Interviewer: The target is a MarR family winged helix-turn-helix transcriptional regulator from Brevibacterium.

Target sequence: MGEQHTTAGSSGQPDSSPAPSLGMLAFLAYRQMEMRSMDAVGAAGHTITLSQARLFERVSPEGSRLTELADAAQLTKQSAAYLVDELITAGYLERSRDPKDGRAKLISITDRGFEVIAIARQAEAEVEGEWRIHLGDESFDMLQRLLVELREVTDPFR

Starting binder sequence: MSEELRESLEQLVRIFREFGMRDEDDLREFARYEAEPFASEFGMDEEELTEIIIEFFLERLGLA

In silico complex, binder last:
């Protein structure tokens, strides 16, 4: 975790310093994996912005329709289309016809896109290893087990 | 501001809500963390973008 250097504007705030909300704690955990993945992808010679990465991660392995992708990325269709076009130009995505419906188009991940996914997955594994060292094996295994149990209510695709 | 930045800020509001964050302390911490990568992406000063994110959220969330 980096140092705090920027709190100059916090005068007049409520005096309470409560523990971060569970939501903020979950966001911080997610955020570390996201940034480490982006750093690893950049170090490997890929140039992908945060906006592009957040859309890219929502593309299904089977391909996605633009409207589905826009909804999943919480973007307008126009913004999603712009980012998709950038990722196609860079060689990470491509358009193809839906084999189930020849009039529909799918946005699919290319081989170069899958290389990025593999790099990101490796960075995530490194972060998990660091968490295990920090928490200890027993605590880390318990954390993982509890998150698996929570999937019964958090995973919309069960 | 550019249309691209505005759309990114709208997405940030949705992420903030999706994680269940609600109070101003969470907002300020969230904005600080998100400003770093977006400042680089948009070629902006990080501290200036942090303030822009906070003001955008306060208006959208009715906390202003």
């Amino acid at each position: 975790m980096g140092e705090q250097h920027t709190t100059a504007g916090s005068s007049g705030q409520p005096d309470s310093s409560p523990a971060p909300s569970l939501g903020m704690l979950a966001f911080l955990a997610y955020r570390q994996m996201e940034m480490r993945s982006m750093d690893a992808v950049g170090a490997a010679g890929h140039t992908i912005t945060l906006s592009q990465a957040r859309l890219f991660e929502r593309v299904s392995p089977e391909g996605s329709r633009l409207t589905e992708l826009a909804d999943a990325a919480q973007l307008t269709k126009q913004s999603a289309a712009y980012l998709v076009d950038e990722l196609i130009t860079a060689g990470y995505l491509e358009r193809s016809r839906d084999p189930k419906d020849g009039r529909a188009k799918l946005i699919s991940i290319t081989d170069r896109g899958f290389e990025v996914i593999a790099i990101a997955r490796q960075a995530e594994a490194e972060v998990e290893g660091e968490w295990r060292i920090h928490l200890g094996d027993e605590s880390f295994d318990m954390l993982q087990r509890l998150l698996v149990e929570l999937r019964e209510v958090t995973d919309p695709f069960r | 501001m550019s249309e691209e930045l505005r759309e990114s800020l709208e997405q940030l509001v949705r992420i903030f809500r999706e994680f269940g964050m609600r109070d101003e302390d969470d907002l300020r911490e969230f904005a600080r963390y998100e400003a770093e990568p977006f400042a680089s992406e948009f070629g902006m000063d990080e501290e200036e973008l942090t303030e822009i994110i906070i003001e955008f959220f306060l208006e959208r969330l009715g906390l202003a």

Designer: All structures and binding effects here are model predictions, not experimental findings.

Interviewer: Is it correct that the binder mutant with Q11V and E24N outperforms the starting design?

Designer: No, predicted binding is on par, so neither edit is kept. In the binder's first helix, Q11 hydrogen-bonds to the backbone of target A73 and rests against target L75. Valine keeps the packing but cannot make the bond, which seems dispensable here. Position 24, in the second helix, has no lasting target contact either way.

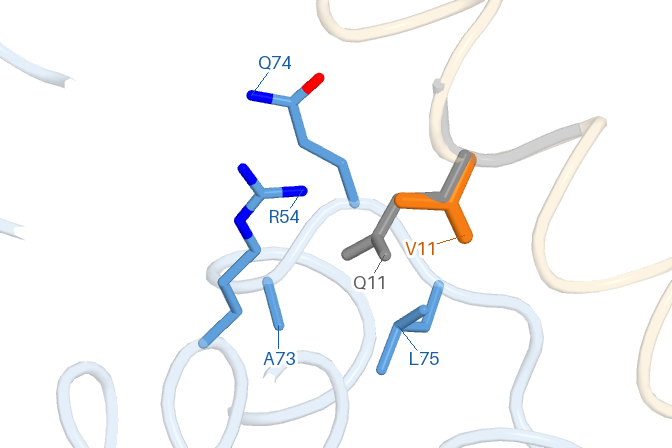
Q11V beside target R54, A73, Q74 and L75, with the old side chain gray, the new one orange and target residues blue. The close-ups each come from a single predicted structure, whose polar contacts are dashed; the text follows the consensus of the predictions, so the two can differ.

Interviewer: Can I make S8A without worrying about losing binding?

Designer: Yes, binding is predicted to improve, and this mutant becomes the current lead. Serine and alanine both only graze target S51, though binder Y33 gains packing against target R31 elsewhere. The local contacts don't explain the improvement. Alanine favors helices more than serine does, so it may steady the first helix.

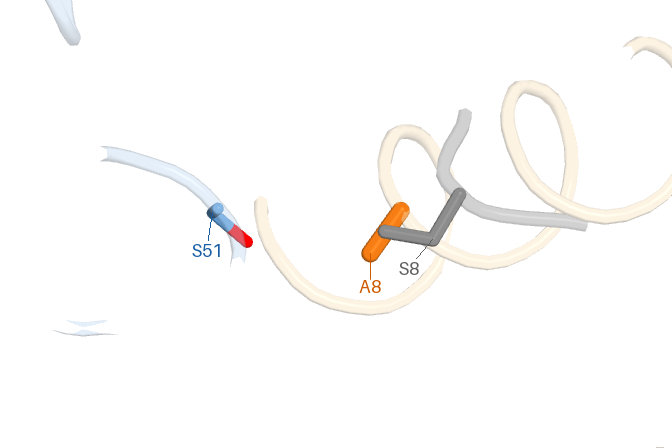
S8A beside target S51.

Interviewer: How would R14F with E36K change engagement with the target?

Designer: It weakens predicted engagement. Binder R14 lies against target Q74 and hydrogen-bonds to its backbone, while phenylalanine keeps only the packing. In the second helix, E36 brushes target R31, and lysine loses that touch, perhaps through charge repulsion. Binder E18's bond to target Q74 and binder Y33's packing on target R31 also go. Either edit could be responsible.

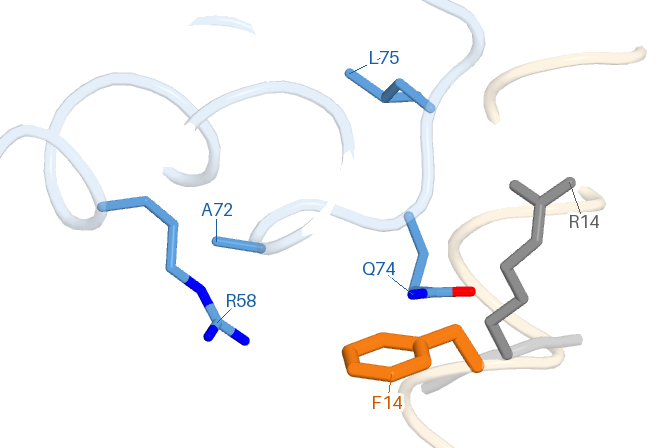
R14F beside target R58, A72, Q74 and L75.

Interviewer: How does E7F with F38Y stack up against the current lead?

Designer: Ahead of it in the predictions, so both edits join S8A in the current lead. Binder E7 touches target S79, and the phenylalanine ring also reaches target Y82. In the second helix, Y38 keeps phenylalanine's contact with target L50, and its hydroxyl adds a hydrogen bond to target R54. Binder E4 also gains a bond to target Y82. Both edits plausibly help, but their shares can't be separated.

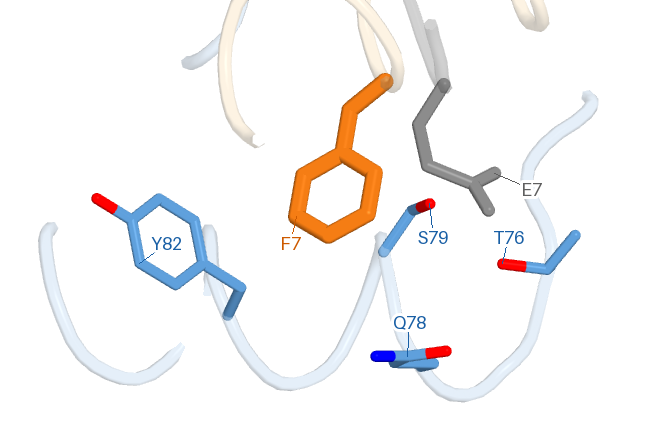
E7F beside target T76, Q78, S79 and Y82.

Interviewer: Could you check whether Q11H with M21A gives the target a stronger partner?

Designer: No, a much weaker one by prediction. Histidine keeps glutamine's contacts with target R54, A73 and L75 and adds Q74. M21, in the loop between the binder's helices, nestles against target G23, M24 and F27, and alanine loses that whole patch. Stripping this hydrophobic packing is the likelier cause, though the edits come together.

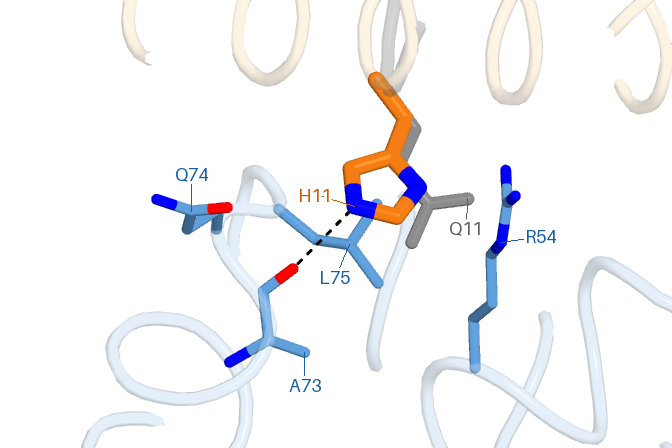
Q11H beside target R54, A73, Q74 and L75.

Interviewer: Does E3K with E18W outperform the current lead?

Designer: No, it is predicted to underperform. Position 3, near the start of the binder, merely trades a glancing touch on target Q78 for one on Y82. Farther along that helix, tryptophan leans on target Q74 just as E18 does, so its bulk earns no new partner. The contacts leave the drop unexplained.

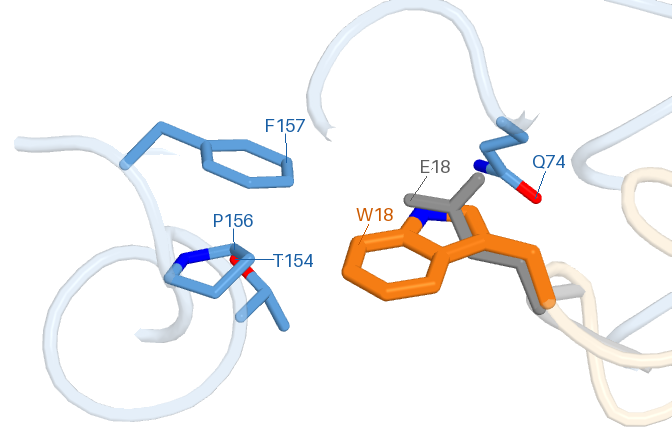
E18W beside target Q74, T154, P156 and F157.

Interviewer: Can I make Q11G and I15V without losing binding?

Designer: No, predicted binding drops. Glycine gives up Q11's packing on target R54 and its bond to A73, and scarcely reaches L75. Valine keeps I15's contact with target R54 and adds F27, but loses a backbone hydrogen bond to Q74. Binder Y38's bond to target R54 disappears too. Smaller side chains, with glycine's flexibility, may loosen the first helix.

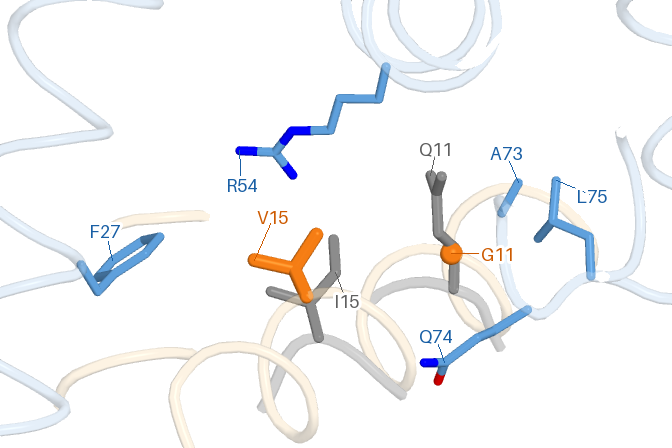
I15V and Q11G beside target F27, R54, A73, Q74 and L75.

Interviewer: How would E3Y with D26R change engagement?

Designer: It weakens predicted engagement sharply, and the mutant has no reliable bound pose from which to read contacts. In the current lead, binder E3 hardly meets target Q78, whereas D26 in the second helix hydrogen-bonds to target S21. Replacing that short acceptor with a long, positive arginine is the more suspect edit, but that is an inference.

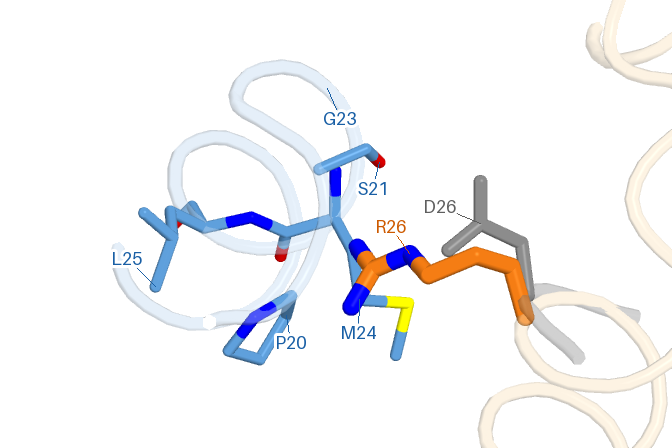
D26R laid onto the earlier design's pose, beside target P20, S21, G23, M24 and L25.

Interviewer: How does I15M with P37G stack up?

Designer: It comes out ahead in predicted binding, and both edits enter the current lead. Methionine keeps isoleucine's contacts with target R54 and Q74, and its longer, flexible chain also reaches Y30. Glycine gives up proline's packing on target M35 and L50, only skimming R31 and L50, while binder Y33 gains target F27. Removing proline may let the second helix settle, though either edit could supply the gain.

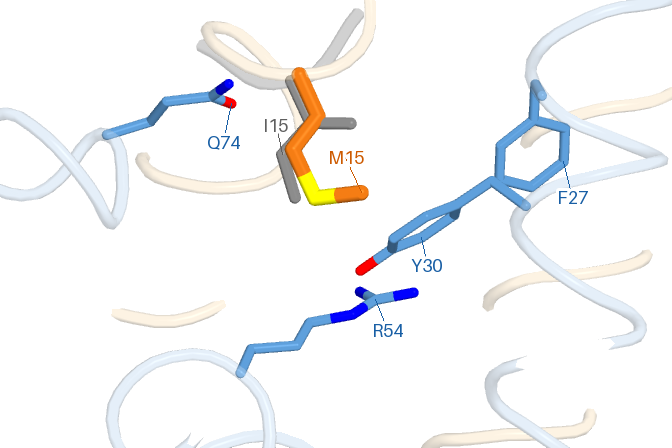
I15M beside target F27, Y30, R54 and Q74.

Interviewer: Does E3R with R14H give the target a stronger partner?

Designer: No, the predictions make it an equivalent one, and the current lead stays. R3 just brushes target Q78, where E3 has no stable contact. Histidine sits against target Q74 as R14 does, although binder M15 loses its backbone bond to that residue. Arginine therefore seems not to be essential at 14.

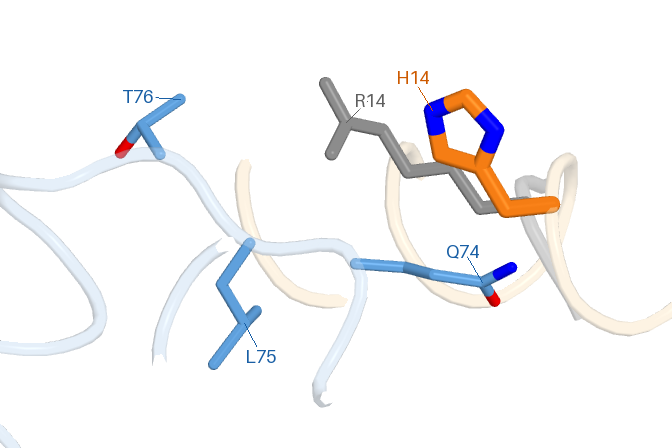
R14H beside target Q74, L75 and T76.

Interviewer: Is it correct that F30W with E41L outperforms the current lead?

Designer: No, it is predicted to do far worse, with no trustworthy placement on the target. Both positions lie in the binder's second helix. F30 rests on target F27, where tryptophan may be too large. E41 hydrogen-bonds to target T49 and S51 and to the backbone of L50 and S51, which leucine's side chain cannot do. Either change could undo the fit.

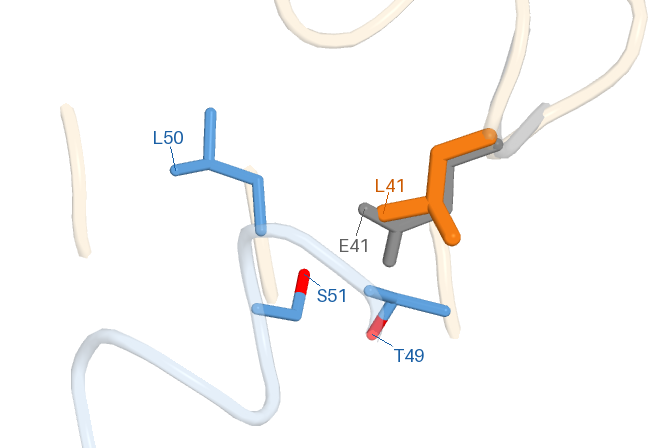
E41L laid onto the earlier design's pose, beside target T49, L50 and S51.

Interviewer: Can I make E4Q and E29L without losing binding?

Designer: Yes, predicted binding holds steady, though neither edit is carried forward. Glutamine stays against target Y82 and removes E4's like-charge pairing with target E86, but loses the hydrogen bond to Y82, so these effects may cancel. In the second helix, leucine contacts target M24 just as E29 does.

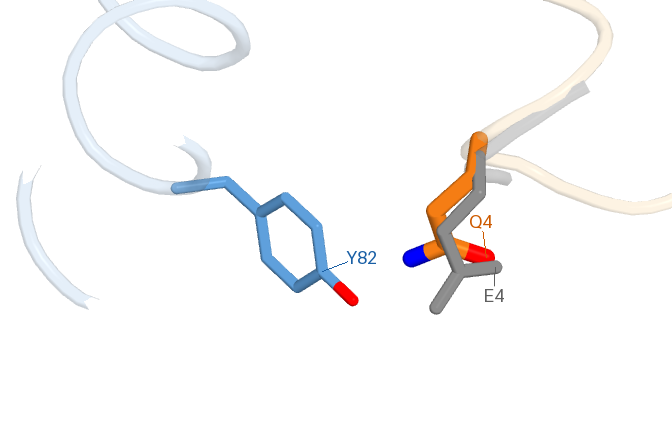
E4Q beside target Y82.

Interviewer: How would E3R alone change engagement?

Designer: It leaves predicted engagement about the same and is not kept. Arginine again gains only a faint touch on target Q78, suggesting that position 3 is peripheral. This also suggests that R14H is roughly neutral in the earlier pairing.

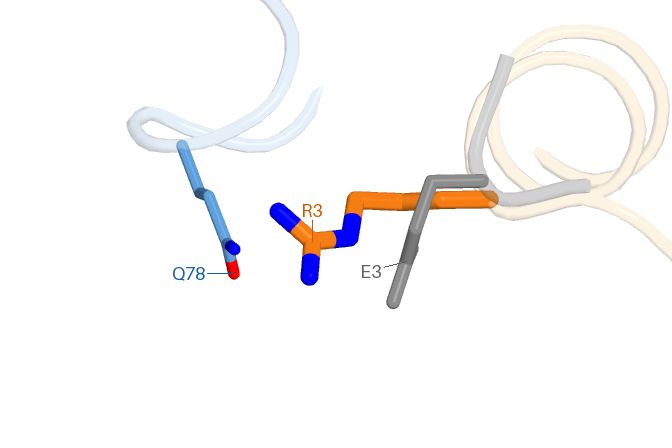
E3R beside target Q78.

Interviewer: How does E18R with E36H stack up?

Designer: Behind the current lead, by prediction. Arginine preserves E18's packing on target Q74. Binder E36 by now forms a salt bridge with target R31, and histidine loses contact altogether. That fits a preference for an acid at 36, as with E36K, but the charge reversal at 18 may contribute.

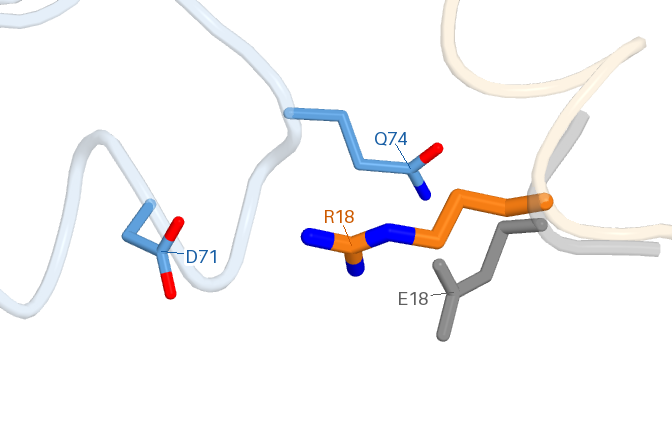
E18R beside target D71 and Q74.

Interviewer: Does E4R with E34D give the target a stronger partner?

Designer: No, a far weaker one is predicted, and its pose is too uncertain to interpret. In the current lead, binder E34 packs against target F27 and forms a salt bridge with R54. Aspartate keeps the charge but may be too short to reach. Binder E4's bond to target Y82 looks expendable given E4Q, which points toward E34D, although arginine's bulk at 4 could also hurt.

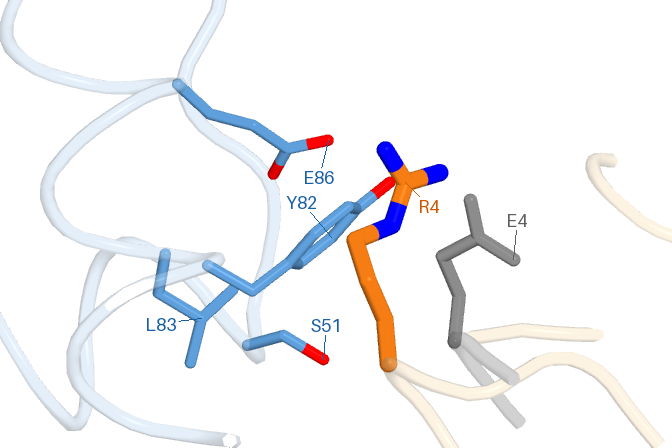
E4R laid onto the earlier design's pose, beside target S51, Y82, L83 and E86.

Interviewer: Does R14K with M15T outperform the current lead?

Designer: No, it underperforms in the predictions. Lysine retains R14's contact with target Q74. Threonine loses M15's packing on target Y30 and R54 and its backbone bond to Q74, which it now only grazes. The shorter, polar side chain at 15 is the probable cause, though it isn't isolated.

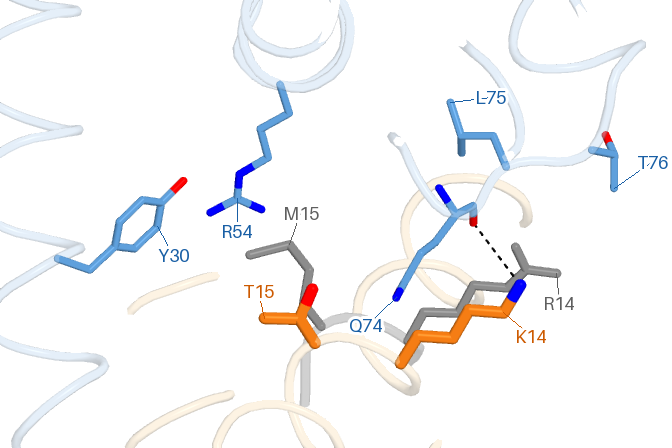
R14K and M15T beside target Y30, R54, Q74, L75 and T76.

Interviewer: Can I make Q11Y and F19A without losing binding?

Designer: No, predicted binding falls steeply. Tyrosine keeps Q11's packing on target R54 and L75 and adds Q74, but loses the bond to A73. In the first helix, F19 fits against target A26, F27 and Y30, whereas alanine barely reaches G23. Binder M15 also comes away from target R54. Losing the ring at 19 probably matters most, though crowding by tyrosine is possible.

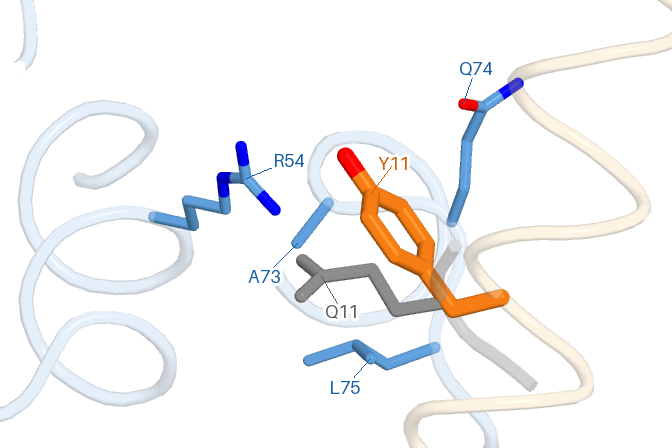
Q11Y beside target R54, A73, Q74 and L75.

Interviewer: Which design is best overall?

Designer: The one carrying E7F, S8A, I15M, P37G and F38Y. It is predicted to bind far better than the start, with a confidently modelled interface.

Final binder sequence: MSEELRFALEQLVRMFREFGMRDEDDLREFARYEAEGYASEFGMDEEELTEIIIEFFLERLGLA

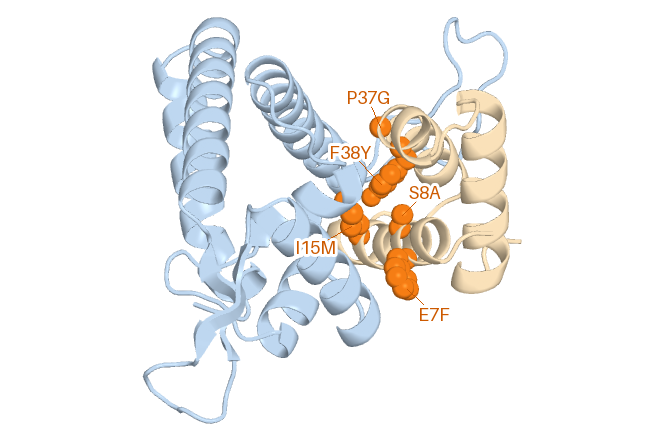
The whole final complex, with the target pale blue, the binder pale orange and side chains that differ from the start as orange spheres.

Interviewer: What does this target want from a binder?

Designer: The predictions favor large hydrophobic side chains over the target's G23, M24, A26, F27 and Y30, supplied by binder M15, F19, M21, F30 and Y33. They also favor an aromatic ring at binder position 7 against target Y82, and alanine at 8.

Around that packing, they favor well-placed polar groups. Binder E34 and the hydroxyl of Y38 meet target R54, binder E36 pairs with target R31, binder D26 bonds to target S21, and binder E41 anchors to target T49 through S51. Binder positions 3, 24 and 29 look more forgiving.

The modelled results argue against shrinking binder positions 15, 19 or 21, shortening E34, replacing the acids at 26, 36 or 41, or adding bulk at 18 or 30. Most of this rests on paired edits, so the case for any single position remains an inference.